Designing a nanobody against a TerB family tellurite resistance protein

A surface that mixes greasy and charged groups poses a chemical problem: a binder must cover the former without stripping water from the latter and leaving them unpaired. The helices and loops of this site, on a TerB family tellurite resistance protein from a Saprospiraceae bacterium, presented such a mixture.

Target sequence: MTQGFEALNDQEFGILKDAIAWITLIIANADGKIDERETEWAQKLTKIRSYNNPSFLNAFYEEVGKEFSDTLDGLMKNLPEDKNEATAMLSGKLEQVNAILPCLDNTVAYELYHSYKSFAKHVAKASGGFLGMMSISTEESLLMELPMIEPISIDEEE

Starting nanobody: QVQLVESGGGSVQAGGSLRLSCAASGYTDIIQSMGWFRQAPGKEREGVAALKTVGGSTYYADSVKGRFTVSLDNAKNTVYLQMNSLKPEDTALYYCAAEAVGVSYYDYGSTVIYWGQGTQVTVSA

Predicted complex (target, then binder):
Amino acid sequence: MTQGFEALNDQEFGILKDAIAWITLIIANADGKIDERETEWAQKLTKIRSYNNPSFLNAFYEEVGKEFSDTLDGLMKNLPEDKNEATAMLSGKLEQVNAILPCLDNTVAYELYHSYKSFAKHVAKASGGFLGMMSISTEESLLMELPMIEPISIDEEE
Amino acid sequence: QVQLVESGGGSVQAGGSLRLSCAASGYTDIIQSMGWFRQAPGKEREGVAALKTVGGSTYYADSVKGRFTVSLDNAKNTVYLQMNSLKPEDTALYYCAAEAVGVSYYDYGSTVIYWGQGTQVTVSA
Repeated sequence: MTQGFEALNDQEFGILKDAIAWITLIIANADGKIDERETEWAQKLTKIRSYNNPSFLNAFYEEVGKEFSDTLDGLMKNLPEDKNEATAMLSGKLEQVNAILPCLDNTVAYELYHSYKSFAKHVAKASGGFLGMMSISTEESLLMELPMIEPISIDEEE
Repeated sequence: QVQLVESGGGSVQAGGSLRLSCAASGYTDIIQSMGWFRQAPGKEREGVAALKTVGGSTYYADSVKGRFTVSLDNAKNTVYLQMNSLKPEDTALYYCAAEAVGVSYYDYGSTVIYWGQGTQVTVSA
């Protein structure tokens, strides 16, 4: 099992990996039409994150990247045409993460949770304007906060 | 970290053409968009033209549409600005800029903007 995820079985780890594709699609389909700029950027971002994170997240994103394109294609084929149904389906899939993150060491869970949120925001920005002039739809603004995933926090000690 | 180096500035008479280049080096994989800004004396810096590195979408300020063309050579990590039908009003210091994803997963979805040092364009009447 990838370092940091030793407490998980293969199905649980698979859910955490598949969440990256679910996040990609919930953002890319937020306006009712899949935005190919966002899915193409998401593919590139999984690779960037395989070498530009703490070592355990690098390994995580390397594993994600092995199947990401195939997972995404399979999801798109089965995605409901109605955007509200599609969002509900993907939200339901993402909610599975809530039972799994608490099984991890709290630091690992915290970093993965924030990695999910930052991933969602970068996907949403892929169709936006240049140099901080991001044009993000109202639907994407709400979904990129990943409201279906329970926040993980770290207590500060003095 | 990303470094940007502009070249191609100079003086030209109105109606002339110039081509600016901006070469990116360092961690260029993280660059999401590149483009050009300009600043004339006593004015605020303004966006001129930009493109996304994936998908190739472009942006042009209204004042340059039809006269300027932005392009990218991904193999060289170099963005170009072809400036045709130049006017005295185009006189400015031209800056290359690159918008990159943050270098840490703690970036909270923010981006980092890298700037070149600028190259002067002067258009005589």

All structures and effects described here are a model's predictions, plausible but untested by experiment. Residues are numbered sequentially along each chain, without an antibody numbering scheme. Each candidate was made by mutating the best nanobody so far, called the reference.

The first candidate combined G55L in the CDR2 loop with T111D in CDR3. The glycine had only grazed target E40, and the threonine target H122 and K125. The modelled interface improved greatly, and this became the reference. L55 lay against target D35, R37, E38, A126 and S127, with a backbone hydrogen bond to R37, while D111 formed a salt bridge with target K125. Added packing and charge pairing could both have helped.

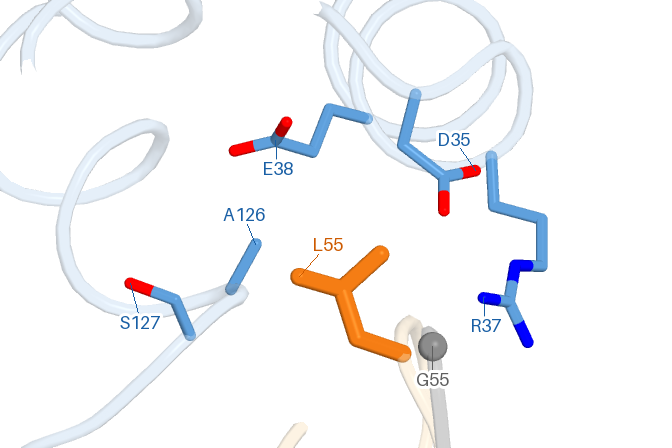
G55L near target D35, R37, E38, A126 and S127, with the old binder laid onto the new pose, the old residue gray, the new orange and the target's blue. Only one of the repeated predictions is pictured each time, with dashes for its possible hydrogen bonds; the description keeps to bonds found in a majority of the models.

The next candidate carried Q32D in CDR1, L55G, and G109L in CDR3. Q32 had touched target W41 and K125, L55 had covered the patch around target R37, and G109's backbone had bonded to target K121. This design was predicted to bind far worse. D32 retained only target W41, G55 only the backbone bond, and L109 had no stable partner. Losses at any of these positions could have been responsible.

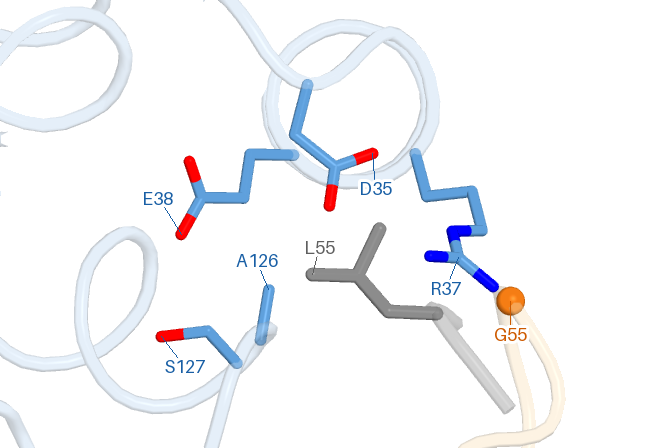
L55G beside target D35, R37, E38, A126 and S127.

L55G was also tried with I30S in CDR1 and K52I in CDR2. I30 had rested on target I48, and K52 had hydrogen-bonded to the target backbone at K125, G128 and G129. The predicted effect was strongly negative. S30 and G55 made only glancing contacts, and I52 met target A126 and M134 without those bonds. Smaller side chains and the loss of a hydrogen-bond donor probably loosened the fit.

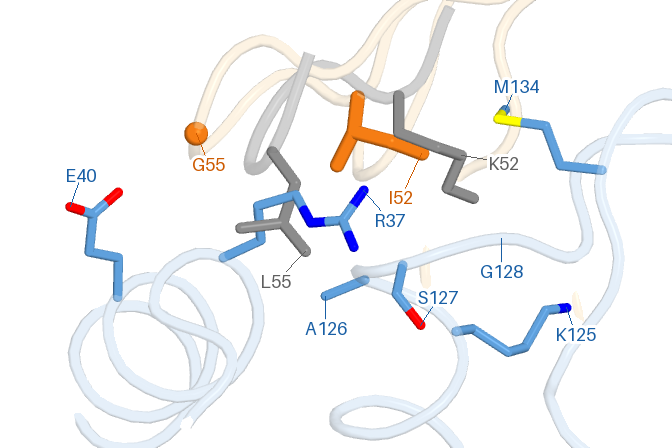
K52I and L55G with target R37, K125, A126, G128 and M134.

S33L in CDR1 and I113G in CDR3 altered residues that had touched target F130 and L131, respectively. The modelled interface deteriorated severely. The nanobody could not be placed reliably, so there were no new contacts to interpret. Crowding by leucine or lost hydrophobic cover at glycine remained only guesses.

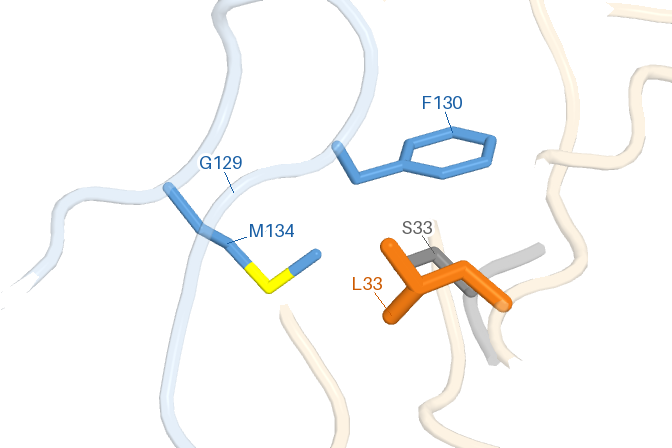
S33L near target G129, F130 and M134.

Within CDR3, V103D replaced a valine that had brushed target I48 and N52, and S110G a serine whose backbone had bonded to target H122. Predicted binding was about the same, so the reference stayed. D103 skimmed target N52 and N53, and G110's backbone bonded to target K121, taking over from binder G109. The loop seemed to have exchanged contacts of similar value.

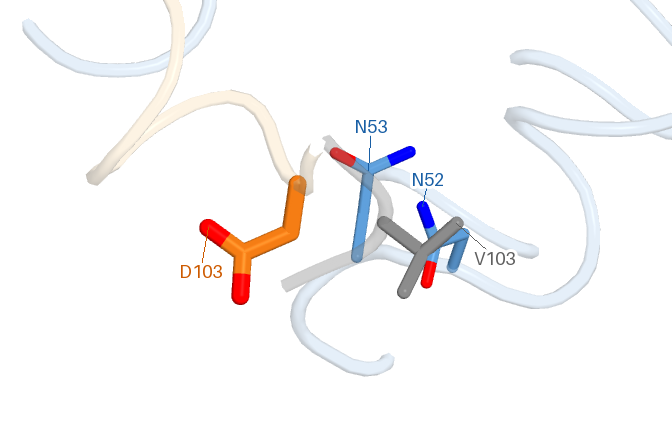
V103D near target N52 and N53, with the old binder overlaid on the new pose.

Another candidate joined K52N to G102Q and V103L in CDR3. K52 had bonded to the target backbone around G128, G102 had lacked a consistent partner, and V103 had made only light contact. It was predicted to bind better and became the reference. Binder N52 bonded to the backbone of target K125 and A126. Q102 made backbone hydrogen bonds to target R49 and H122 and further bonds to S118 and K121, while L103 remained peripheral. Glutamine's network was a plausible source of the gain, though it was never introduced alone.

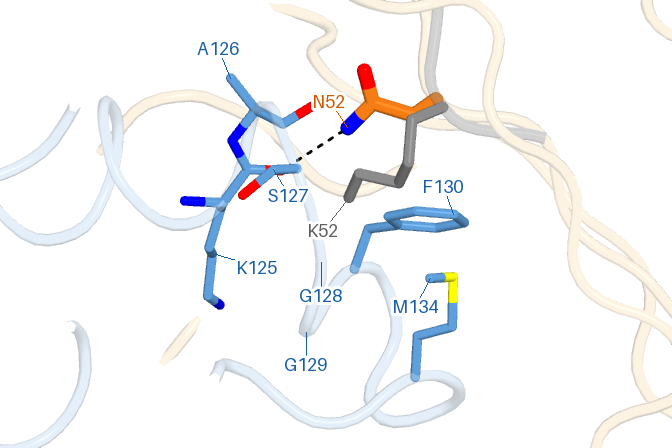
K52N beside target K125 through F130 and M134.

Q102D and Y105G then changed that glutamine and a CDR3 tyrosine that had leaned on target E111. The pair was expected to reduce affinity. D102 kept only the backbone bond to target H122, and G105 made faint contacts. Aspartate is shorter than glutamine and its side chain cannot donate hydrogen bonds, which may have mattered alongside the missing ring.

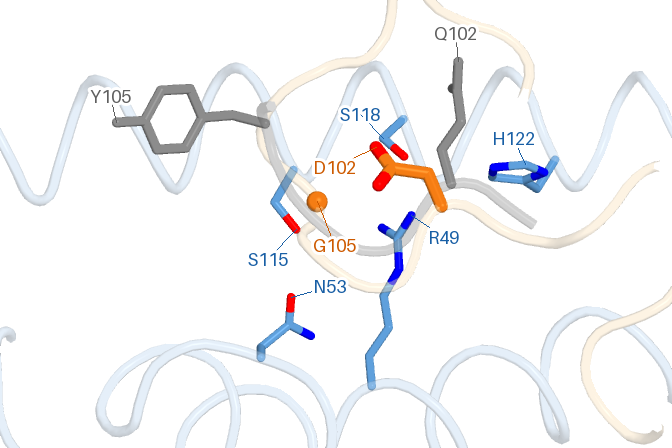
Y105G and Q102D near target R49, N53, S115, S118 and H122, with the old binder overlaid on the new pose.

Also in CDR3, V101L was paired with Y108T. V101 had nestled against target W41, L45 and H122, and Y108 against target H114, S115 and S118, hydrogen-bonding to S115. A large negative effect was predicted. L101 kept the same partners, but T108 scarcely reached target S118, and binder Q32 and Q102 lost bonds. Threonine was probably too small, although strain from leucine could not be excluded.

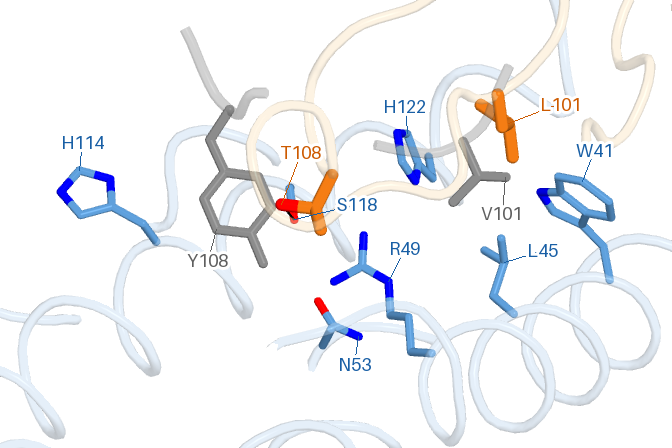
V101L and Y108T among target W41, L45, H114, S118 and H122.

Y27E, V54P and L103F spanned all three CDR loops. Y27 and L103 had lightly touched the region around target I48 and N52, while V54 had contacted target W41 and A126. The candidate was predicted to bind much worse. E27 had no lasting contact, P54 kept valine's partners, and F103 met target N52. Binder Q32, E99 and V101 lost contacts, suggesting a wider shift, perhaps from proline's constraint on the backbone.

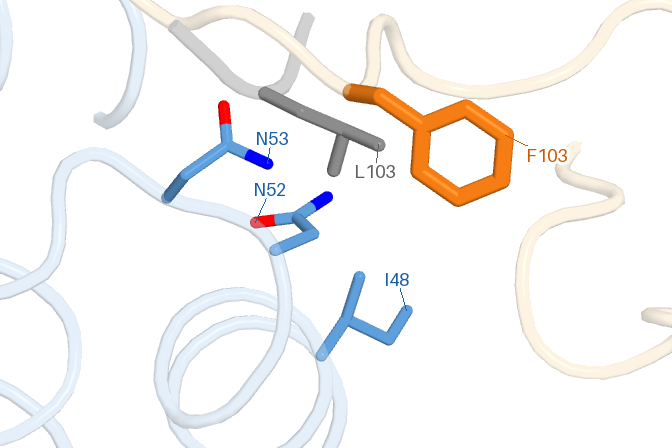
L103F beside target I48, N52 and N53.

T58R and Y59R in CDR2 came with Y108L. T58 had grazed target M134, Y59 had covered target M133 and M134, and Y108 had lain along target H114, S115 and S118. The modelled interface deteriorated sharply. The arginines kept their predecessors' contacts, R59 adding a bond to the backbone of target M133, but L108 retained only target H114. Losing the ring and hydroxyl of Y108 may have been costly, as may placing charge beside methionines.

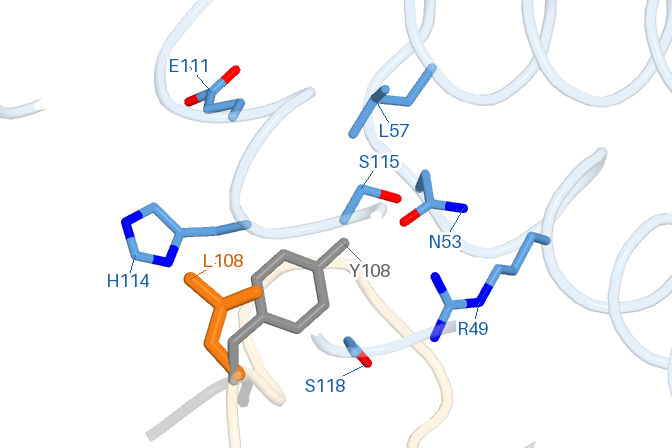
Y108L with target H114, S115, S118 and their neighbors.

Y27W and the CDR3 mutation S104A changed residues at the rim, where Y27 had brushed target I48, Y51 and N52, and S104 target N53 and P54. The predicted effect was roughly neutral, and neither was kept. W27 settled against target Y51 and N52, A104 had no regular partner, and binder V101 lost target H122. Gains and losses may have cancelled.

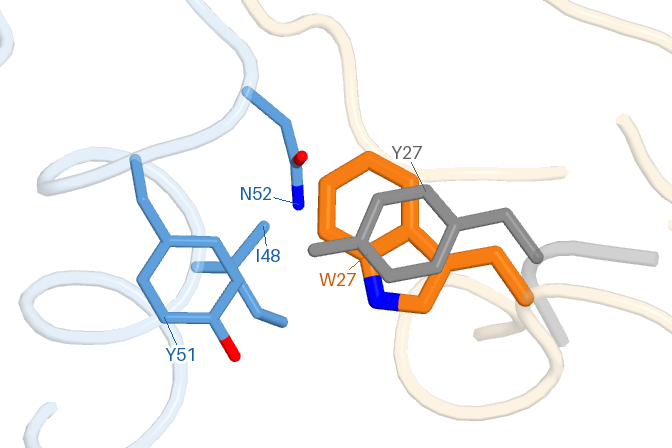
Y27W near target I48, Y51 and N52.

Y59K replaced the tyrosine over target M133 and M134, while L103V restored valine where leucine had skimmed target I48 and N52 through P54. Together they were expected to reduce affinity greatly. K59 still touched the methionines and V103 rested on target I48 and N52, but binder E99 lost packing against target K125, and Q102 its bond to target K121. The contacts did not readily explain so large a drop, though methionines generally suit an aromatic neighbor better than a charged one.

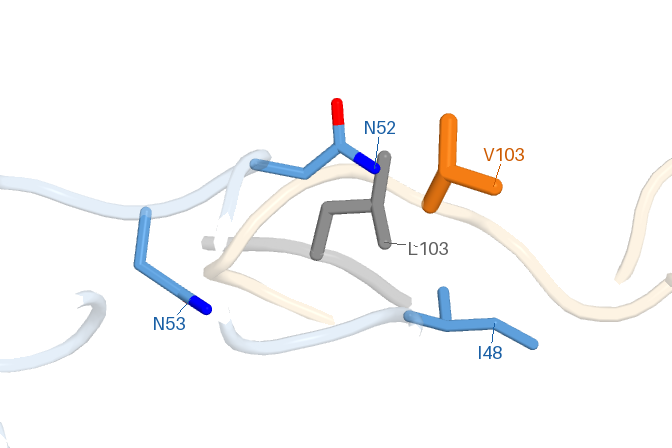
L103V beside target I48, N52 and N53.

In CDR1, Q32T was combined with S33R. Q32 had touched target W41 and K125 and bonded to target H122, while S33 had sat against target F130. Predicted binding was far worse. T32 held only target W41. R33 kept target F130 and bonded to the backbone of K125 and G128, but binder N52 lost its own bond to K125. Arginine may have competed with its neighbor, and threonine probably lacked glutamine's reach.

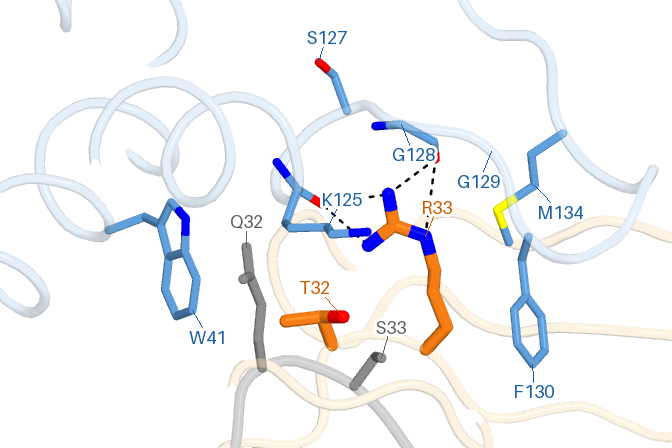
S33R and Q32T with target W41, K125, G128 and F130.

Y27F and Y105K replaced the tyrosines lying loosely near target Y51 and against target E111, respectively. Here the modelled interface deteriorated greatly. F27 made no persistent contact, and K105 lay on target P54 without pairing with E111. Binder Q32, V101 and Q102 also lost contacts, so the cost may have been spread across the interface. A nearby opposite charge did not guarantee a salt bridge.

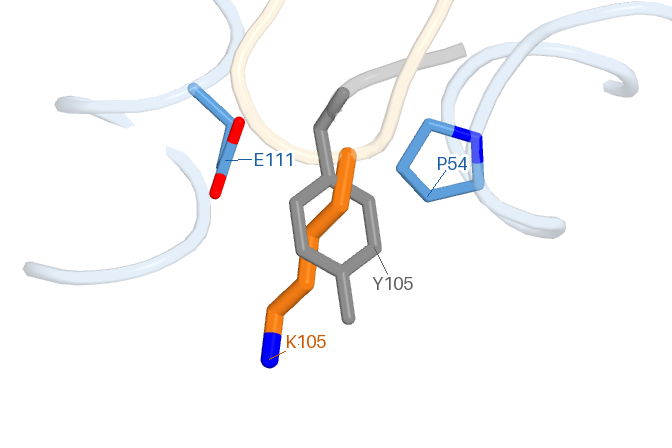
Y105K near target P54 and E111, with the old binder overlaid on the new pose.

N52D, L55G and L103E were tried together. Binder N52 had bonded to the backbone of target K125 and A126, L55 had covered the patch around target R37, and L103 had been peripheral. The predicted effect was large and negative. D52 and G55 kept only slight contact, while E103 gained a salt bridge to target R49 and a hydrogen bond to target S118. Those gains apparently could not offset the losses in CDR2 and elsewhere.

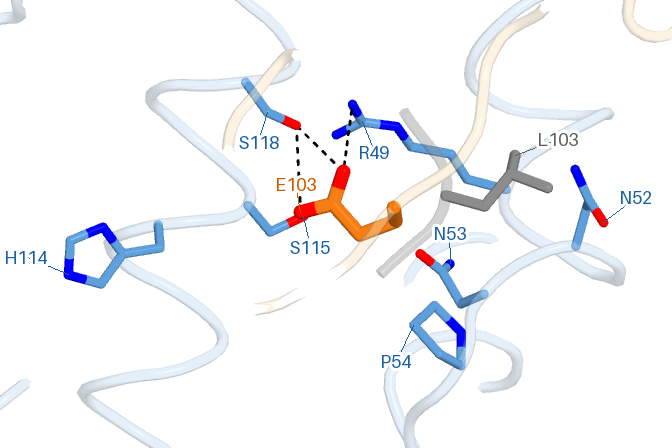
L103E among target R49, N52, N53 and S118.

The best design carried K52N, G55L, G102Q, V103L and T111D. Its interface was modelled with confidence, and it was predicted to bind far better than the starting nanobody.

Final sequence: QVQLVESGGGSVQAGGSLRLSCAASGYTDIIQSMGWFRQAPGKEREGVAALNTVLGSTYYADSVKGRFTVSLDNAKNTVYLQMNSLKPEDTALYYCAAEAVQLSYYDYGSDVIYWGQGTQVTVSA

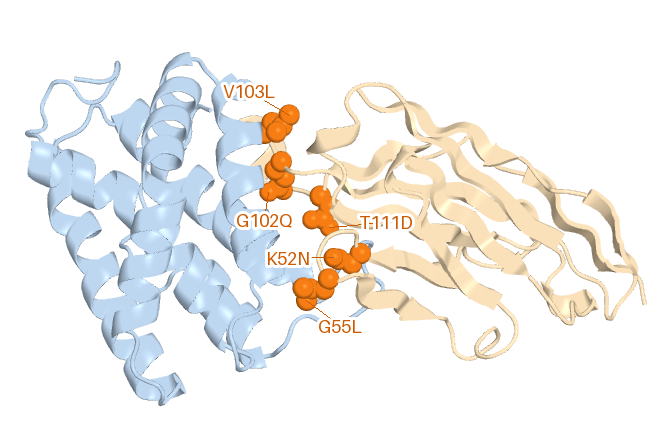
The whole final complex, with the target pale blue, the binder pale orange and side chains changed from the start as orange spheres.

Because mutations always came in groups, preferences at single positions remained inferences. The predictions favored a polar network along the target helix from S118 to A126: binder Q32, N52 and Q102 supplied amides for hydrogen bonding, E99 paired with target K125, and D111 with target K121 and K125. Around it they favored hydrophobic cover, with binder L55 beside target R37, V54 and V101 on target W41, and aromatic Y105 and Y108 along target E111 to S118. Binder F37, A50, Y59, I113 and a small S33 covered the greasy target loop from F130 to M134.

The predictions disfavored candidates with glycine at binder positions 55, 105 or 113, shorter side chains at 32, 102 or 108, bulk at 33, isoleucine or aspartate at 52, or positive charge at 59 or 105. Rim positions 27, 103 and 104 tolerated some changes, but extra contacts there brought no clear predicted gain.